Engineer: The target is the NUDIX-family ADP-ribose pyrophosphatase YjhB from Oscillospiraceae: MAQEKRILGAAVSIICGDDGRILLVKRCDCGKWGIPGGLMEYGETLEQTAVREAKEETGLDIAVDALCGVYSGFISRSTGNQPITASFIAHITGGELFCDHIETDELAWFGRDELPEIYSEQHKAMLHDFFDGARGVWR

The starting design is a 63-residue minibinder: QLPEVMRERFARKLNRAIRQFAPELPEVELEELTPADIRAAALYREWDGEGKVEEVKEYLRRR

Predicted starting complex, target first:
Amino acid sequence: MAQEKRILGAAVSIICGDDGRILLVKRCDCGKWGIPGGLMEYGETLEQTAVREAKEETGLDIAVDALCGVYSGFISRSTGNQPITASFIAHITGGELFCDHIETDELAWFGRDELPEIYSEQHKAMLHDFFDGARGVWR
Amino acid sequence: QLPEVMRERFARKLNRAIRQFAPELPEVELEELTPADIRAAALYREWDGEGKVEEVKEYLRRR
Repeated sequence: MAQEKRILGAAVSIICGDDGRILLVKRCDCGKWGIPGGLMEYGETLEQTAVREAKEETGLDIAVDALCGVYSGFISRSTGNQPITASFIAHITGGELFCDHIETDELAWFGRDELPEIYSEQHKAMLHDFFDGARGVWR
Repeated sequence: QLPEVMRERFARKLNRAIRQFAPELPEVELEELTPADIRAAALYREWDGEGKVEEVKEYLRRR
């Protein structure tokens, strides 16, 4: 049967440390890095999604400070789904780093000139916009 | 042992895969989540990845 293509809501959080570095997560499935985040659950706001996903993927509690941008131009090749993703800028309010070693193989902090290989063109665009100081962009 | 928040995450991911690929199957409650379910859920990158969708579909066919 043909797979149903869906438009999905999603959020990521660019979690900032005190020195301007950001937290990225290394994916077990490809060995490349991404911004913590994921899909909205029914009934959530995008901010709630970002906070929940950060807790799940990193162990950290966060508060959202700003919207960096909204990104809608990417379609998953494997599923055909098209996310509308909000990229938030956030700071840590609690929690402790936790790595599950099932989806996420490593957590680490990166500055602008230290970025590792990013798995997604969407996440590359989000990081580029963030380090350029963008706020409220749309793509 | 996985924290409960991670078990909740994997249950949600598996149920998203069920709704998309095998909607005739009942959704999984957290208490029913098996290690095989977790491995399958971890492969499901619904919106952001390439690759393992066929493995997830095969798992659901046999579940």

How does it sit on the target?

Analyst: Its first helix lays R9, R12, K13 and R16 against an acidic patch made of the target's E41, E53, E56, E57 and E103. Binder L2, F10 and I38 gather around target I102, while the binder loop from R45 to D48 reaches target R27, L39 and Y119. All structures and binding effects here come from computation, not measurement.

Engineer: The first mutant combines K13R and K57F. In helix 1, K13 packs and pairs with target E103; in helix 3, K57 grazes target Q3. What happens?

Analyst: Computed binding is about the same, so the starting design remains the current lead. R13 keeps the salt bridge, F57 meets target M1, and binder R45 loses a hydrogen bond to the target backbone. Either positive side chain seems adequate at 13.

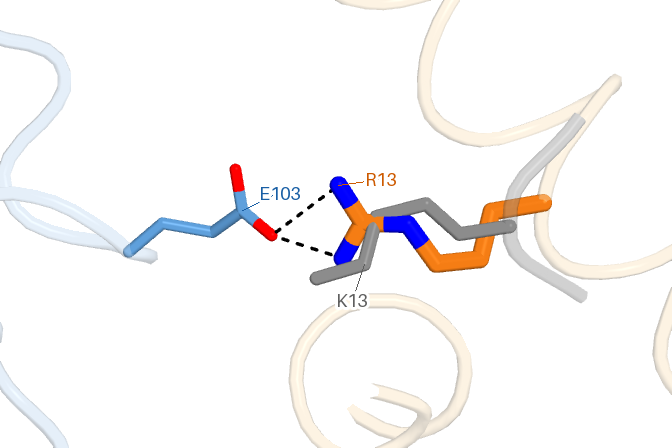
K13R beside target E103, with the old side chain gray, the new one orange and target residues blue. Throughout, dashed lines are the polar contacts of just the one model drawn; some don't hold up in repeat predictions, and the text doesn't count them.

Engineer: What about P3G with R9Q? P3 rests on target F98, and R9 forms salt bridges with target E53, E56, E57 and E103.

Analyst: Computed binding goes down sharply, and no reliable pose emerges. Removing the charge facing that acidic cluster is a likely cause, but glycine may also loosen the binder's opening loop, and the effects cannot be separated.

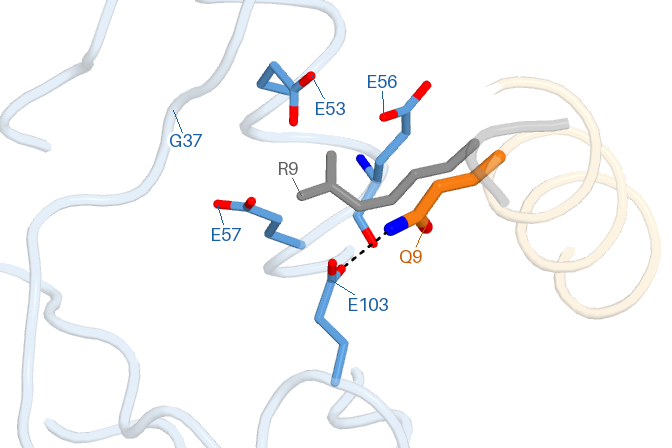
R9Q among target E53, E56, E57 and E103.

Engineer: Loop residue E50 brushes target R77 and S78, as K57 does target Q3. How do E50R and K57R fare?

Analyst: Together they are computed to be neutral and are not kept. R50 lies near the like charge of target K32, and R57 finds no lasting contact, so neither arginine gains an acidic partner.

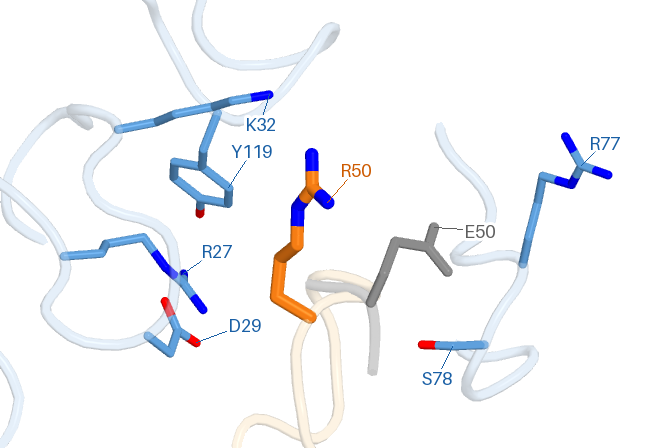
E50R with target K32, R77, S78 and their neighbors.

Engineer: R19, in helix 1, has no stable contact with the target. What does R19M do?

Analyst: Computed binding hardly moves, and the current lead stands. Methionine finds no partner either, which suggests that this position contributes little here.

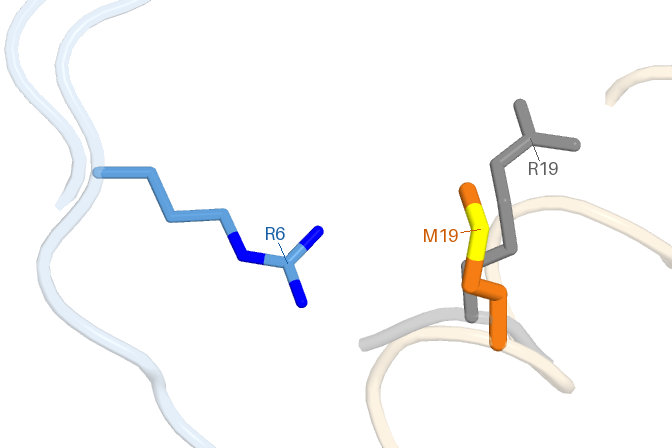
R19M shown with target R6.

Engineer: And R19Y at that same unengaged position, together with I38L, where the helix 2 isoleucine leans on target I102?

Analyst: There is no clear computed change, so neither is adopted. Y19 skims target Q3 and L38 still meets I102, while binder A42 and E50 gain packing on target E103 and Y119, respectively. Leucine appears to supply much the same nonpolar surface as isoleucine.

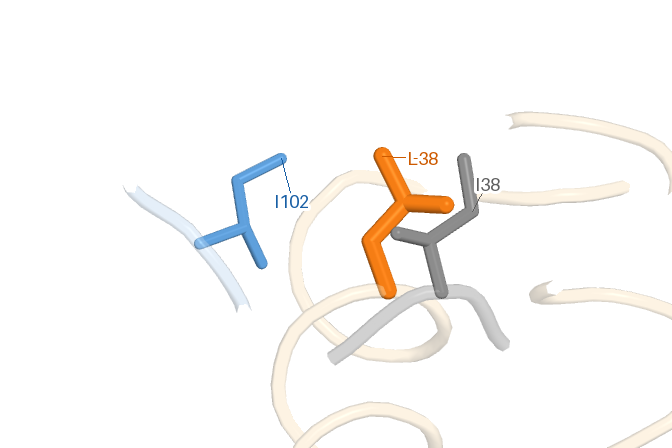
I38L beside target I102.

Engineer: R12 bridges to target E41 and E56, though it also lies near the positive target R52. What comes of R12Y?

Analyst: The replacement is computed to be unfavorable, so R12 stays. Tyrosine packs against E41 but forms neither salt bridge, and binder R16 loses its own bridge to E41. Those losses probably outweigh relief from R52 and a new contact between binder W47 and target H123.

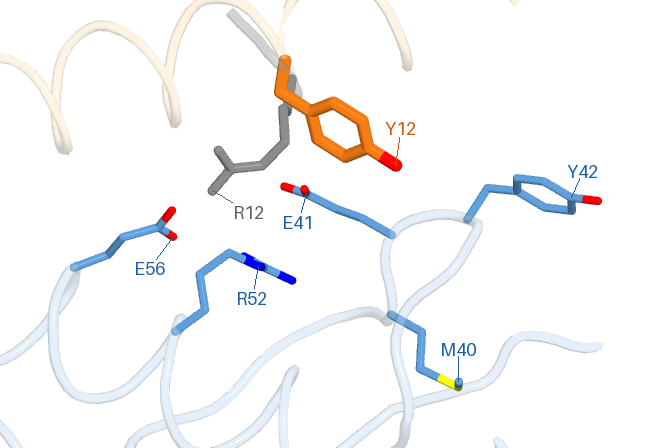
R12Y with target E41, R52 and E56.

Engineer: In the binder loop, R45 pairs with target D29, bonds to the backbone of target E103 and presses against target R27. W47 covers target A10, G38 and L39. What about R45Y with W47E?

Analyst: Computed binding goes up, and this mutant becomes the current lead. Y45 packs against R27, D29 and E103 and hydrogen-bonds to E103. E47 lies on target L39 and P83, and binder A42 gains contact with E103. Tyrosine plausibly keeps the packing while removing repulsion from R27, though neither replacement can take the credit alone.

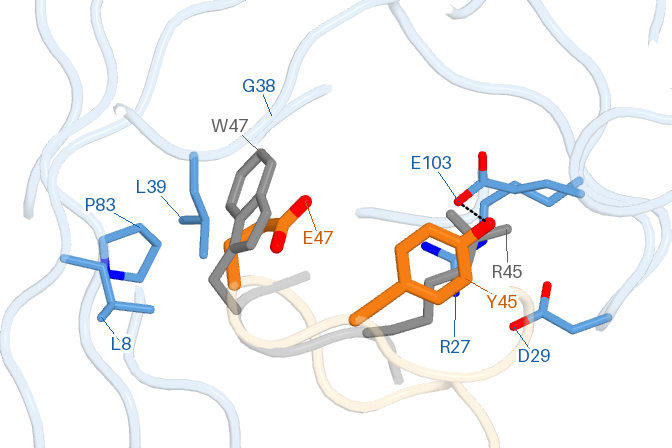
W47E and R45Y with target R27, D29, L39, P83 and E103.

Engineer: E46 now pairs with target R6, and its backbone bonds to target T79 and N81. Both it and E47 touch target L39. What follows from E46R and E47R?

Analyst: The pair is computed to be strongly unfavorable and is dropped. The pose shifts, putting R46 near target R27, D29 and E103, and R47 on D29. Binder Q20 and A42 lose contacts as well. Reversing both charges probably dislodges a loop that sits between target arginines.

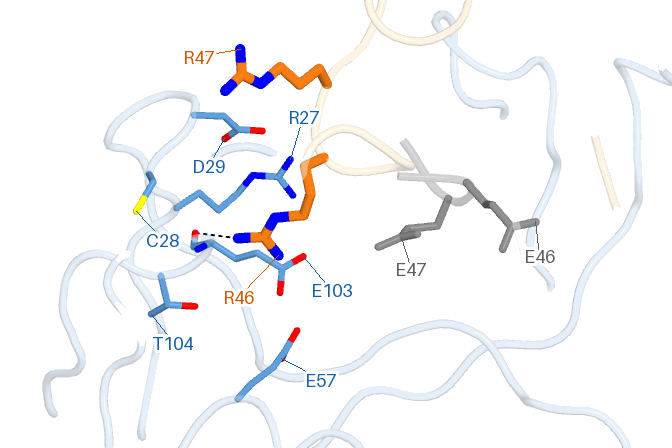
E46R and E47R near target R27, D29 and E103, with the old binder laid onto the new pose.

Engineer: Back in helix 1, R16 touches target L39, bonds to the backbone of target M40 and pairs with target E41. F21 now has no steady partner. How do R16N and F21Y do?

Analyst: They are computed to be favorable, and both enter the current lead. N16 hydrogen-bonds to E41, and Y21 just reaches target R6. The contacts do not readily explain the gain, but the salt bridge at 16 appears dispensable.

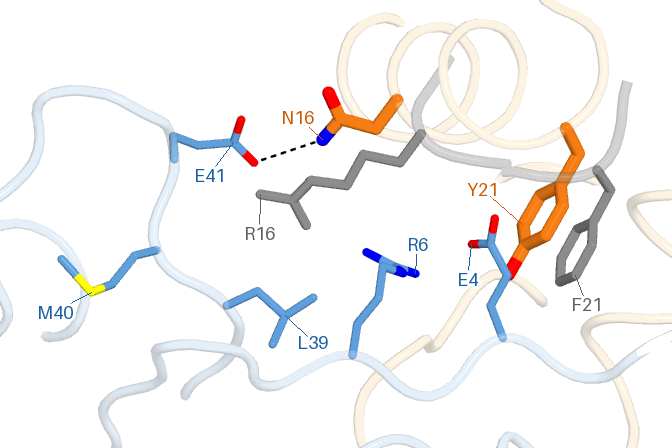
R16N and F21Y with target E4, R6, L39, M40 and E41.

Engineer: F10 sits against target I102 and E103, and E47 against target L39 and P83. What is the effect of F10M with E47D?

Analyst: Computed binding falls steeply, so neither is retained. Both new residues keep the same partners, but binder Y45 loses its hydrogen bond to E103, and binder R9 and A42 lose some packing. The ring at 10, the longer acid at 47, or both may hold the surrounding interface in place.

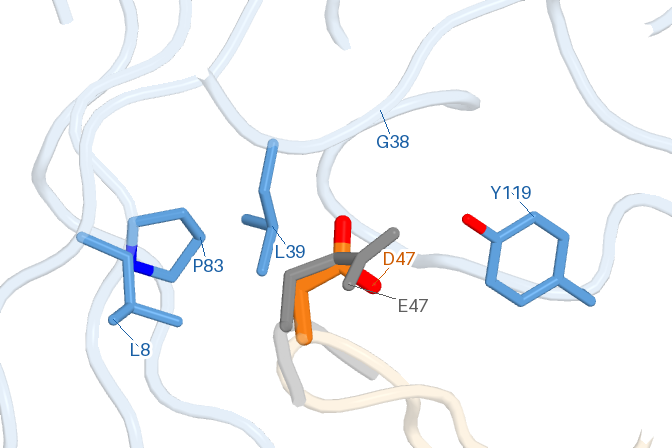
E47D with target L39, P83 and nearby residues.

Engineer: A42, in helix 2, also lies against target I102 and E103. What does A42K do?

Analyst: It is computed to be highly unfavorable, and alanine stays. Lysine touches I102 without pairing with E103. Binder L2 and I38 come off I102, and binder P3 leaves target F98. Despite new contacts along helix 1, the long side chain seems to pry apart a snug nonpolar cluster.

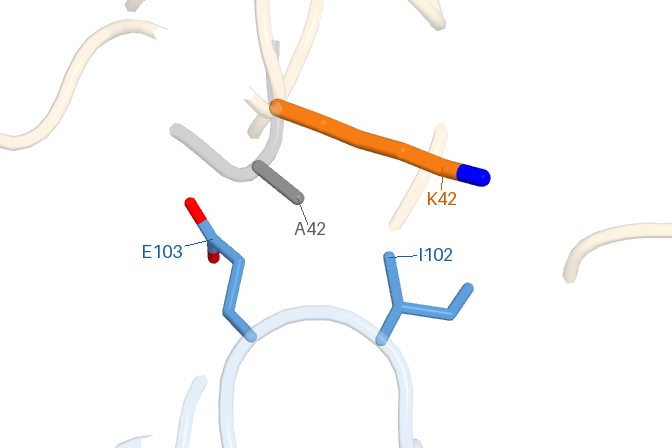
A42K beside target I102 and E103.

Engineer: In the current lead, E50 rests on target C30. What about E50A?

Analyst: Computed binding holds level, so E50 remains. Alanine touches target D29, as does binder Y45, and binder D48 gains a hydrogen bond to target S76. These adjustments may offset whatever the glutamate supplies.

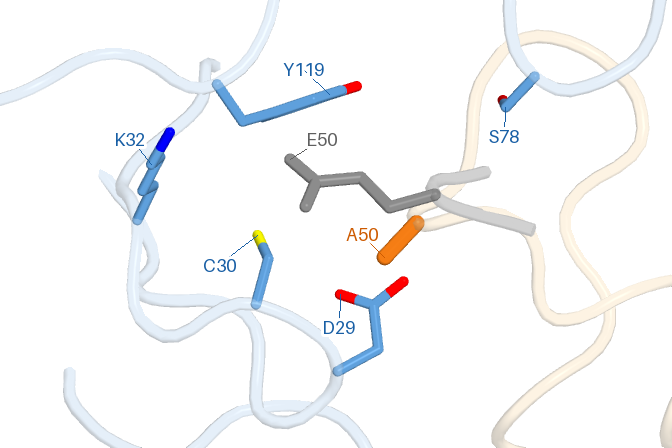
E50A with target D29, C30 and surrounding residues.

Engineer: V5, early in helix 1, only grazes target E56. How does V5I fare?

Analyst: Computed binding goes up, and I5 joins the current lead. Isoleucine packs against K55 and E56 in the target's helix. Its extra carbon probably closes a small gap to the nonpolar stems of those charged side chains.

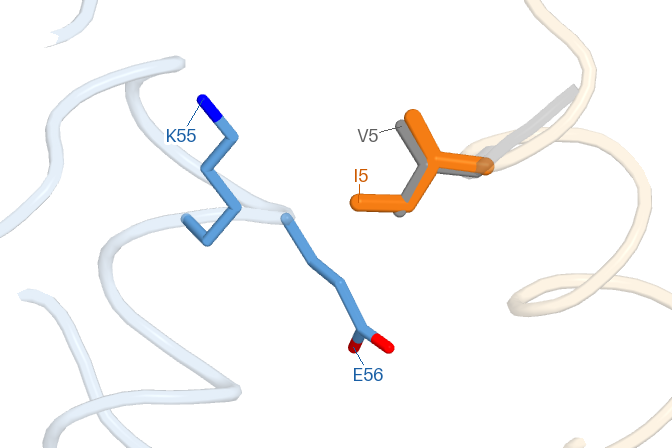
V5I beside target K55 and E56.

Engineer: N16 hydrogen-bonds to target E41, and Q20 lies against target R6. What happens with N16Y and Q20E?

Analyst: There is a large drop in computed binding, and the current lead is unchanged. Y16 bonds to and packs against E41, and E20 forms a salt bridge with R6. However, binder E46 loses its own bridge to R6, and binder Y45 its hydrogen bond to target E103. The new contacts may come at the expense of the loop, though this mutant cannot tell us which replacement is responsible.

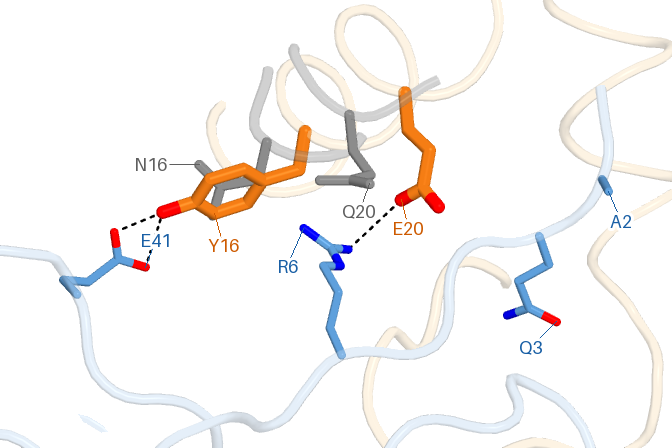
N16Y and Q20E with target R6 and E41.

Engineer: The backbone of loop residue G49 bonds to target S78, while E54 in helix 3 has no lasting contact. What about G49S with E54Q?

Analyst: This mutant is computed to be favorable and becomes the current lead. S49 packs against target R77 and hydrogen-bonds to its backbone, while Q54 stays unengaged. Binder Y21 gains packing and a hydrogen bond with target E4, although that acid is now near binder E46. Serine may anchor the loop better, but removing the charge at 54 could also contribute.

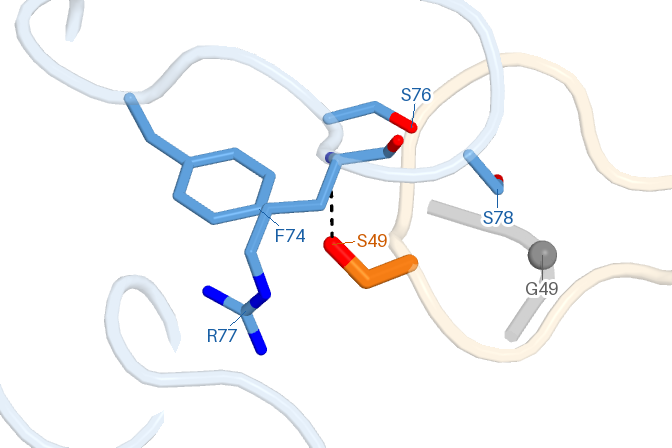
G49S near target F74, S76, R77 and S78, with the old binder laid onto the new pose.

Engineer: Q20 still lies against target R6. What does Q20E do by itself?

Analyst: Computed binding goes down markedly, so glutamine stays. E20 again pairs with R6, and binder D48 gains a hydrogen bond to target S78. Yet binder Y21 lets go of target E4, and binder Y45 again loses its bond to target E103. The added salt bridge seems to cost more elsewhere than it returns, and Q20E may explain the earlier drop alongside N16Y too.

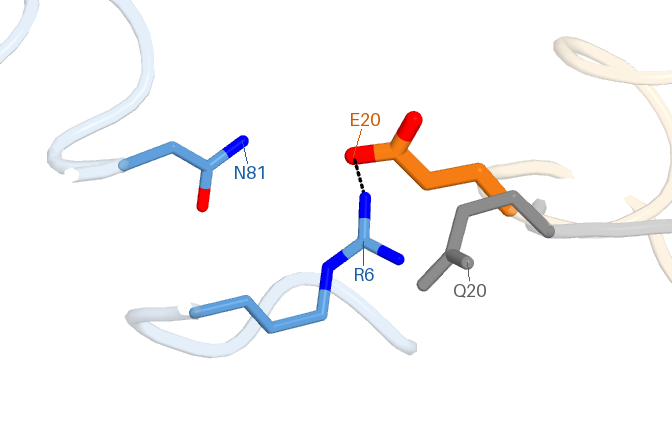
Q20E with target R6 and N81.

Engineer: Which design comes out best overall?

Analyst: The one carrying V5I, R16N, F21Y, R45Y, W47E, G49S and E54Q. Its computed binding is far better than the starting design's, and its interface is predicted with confidence. Its sequence is: QLPEIMRERFARKLNNAIRQYAPELPEVELEELTPADIRAAALYYEEDSEGKVQEVKEYLRRR

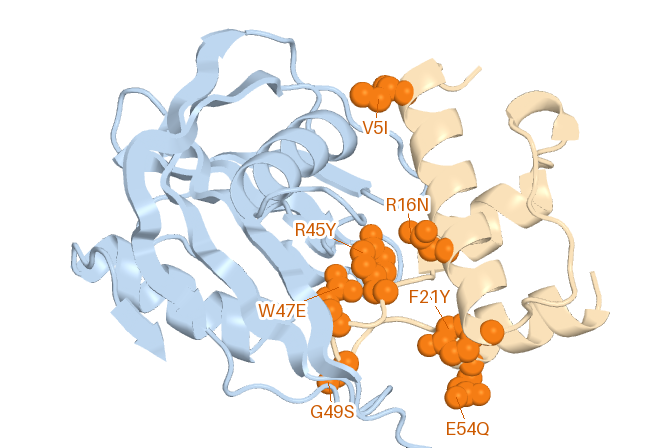
The final complex, with the target pale blue, the binder pale orange and side chains that differ from the start as orange spheres.

Engineer: So what does this target want from a binder?

Analyst: The predictions favor positive side chains at binder positions 9, 12 and 13, facing the target's glutamates. Beside them, they favor nonpolar packing: L2, P3, M6, F10 and I38 around target F98 and I102, isoleucine at 5, and a small residue at 42.

In the binder loop, the preferred pattern is tyrosine at 45, glutamates at 46 and 47, aspartate at 48 against target R27, and serine at 49. Binder N16 and Y21 add hydrogen bonds from helix 1. Several of these come from paired replacements, so their individual worth is uncertain.

The predictions argue against a long lysine at 42, tyrosine at 12, glutamate at 20, and arginines at 46 and 47 together, as well as the pairs P3G with R9Q and F10M with E47D. Judge each new contact by what it disturbs: the bond from binder Y45 to target E103 disappears in several of the mutants with the steepest computed losses.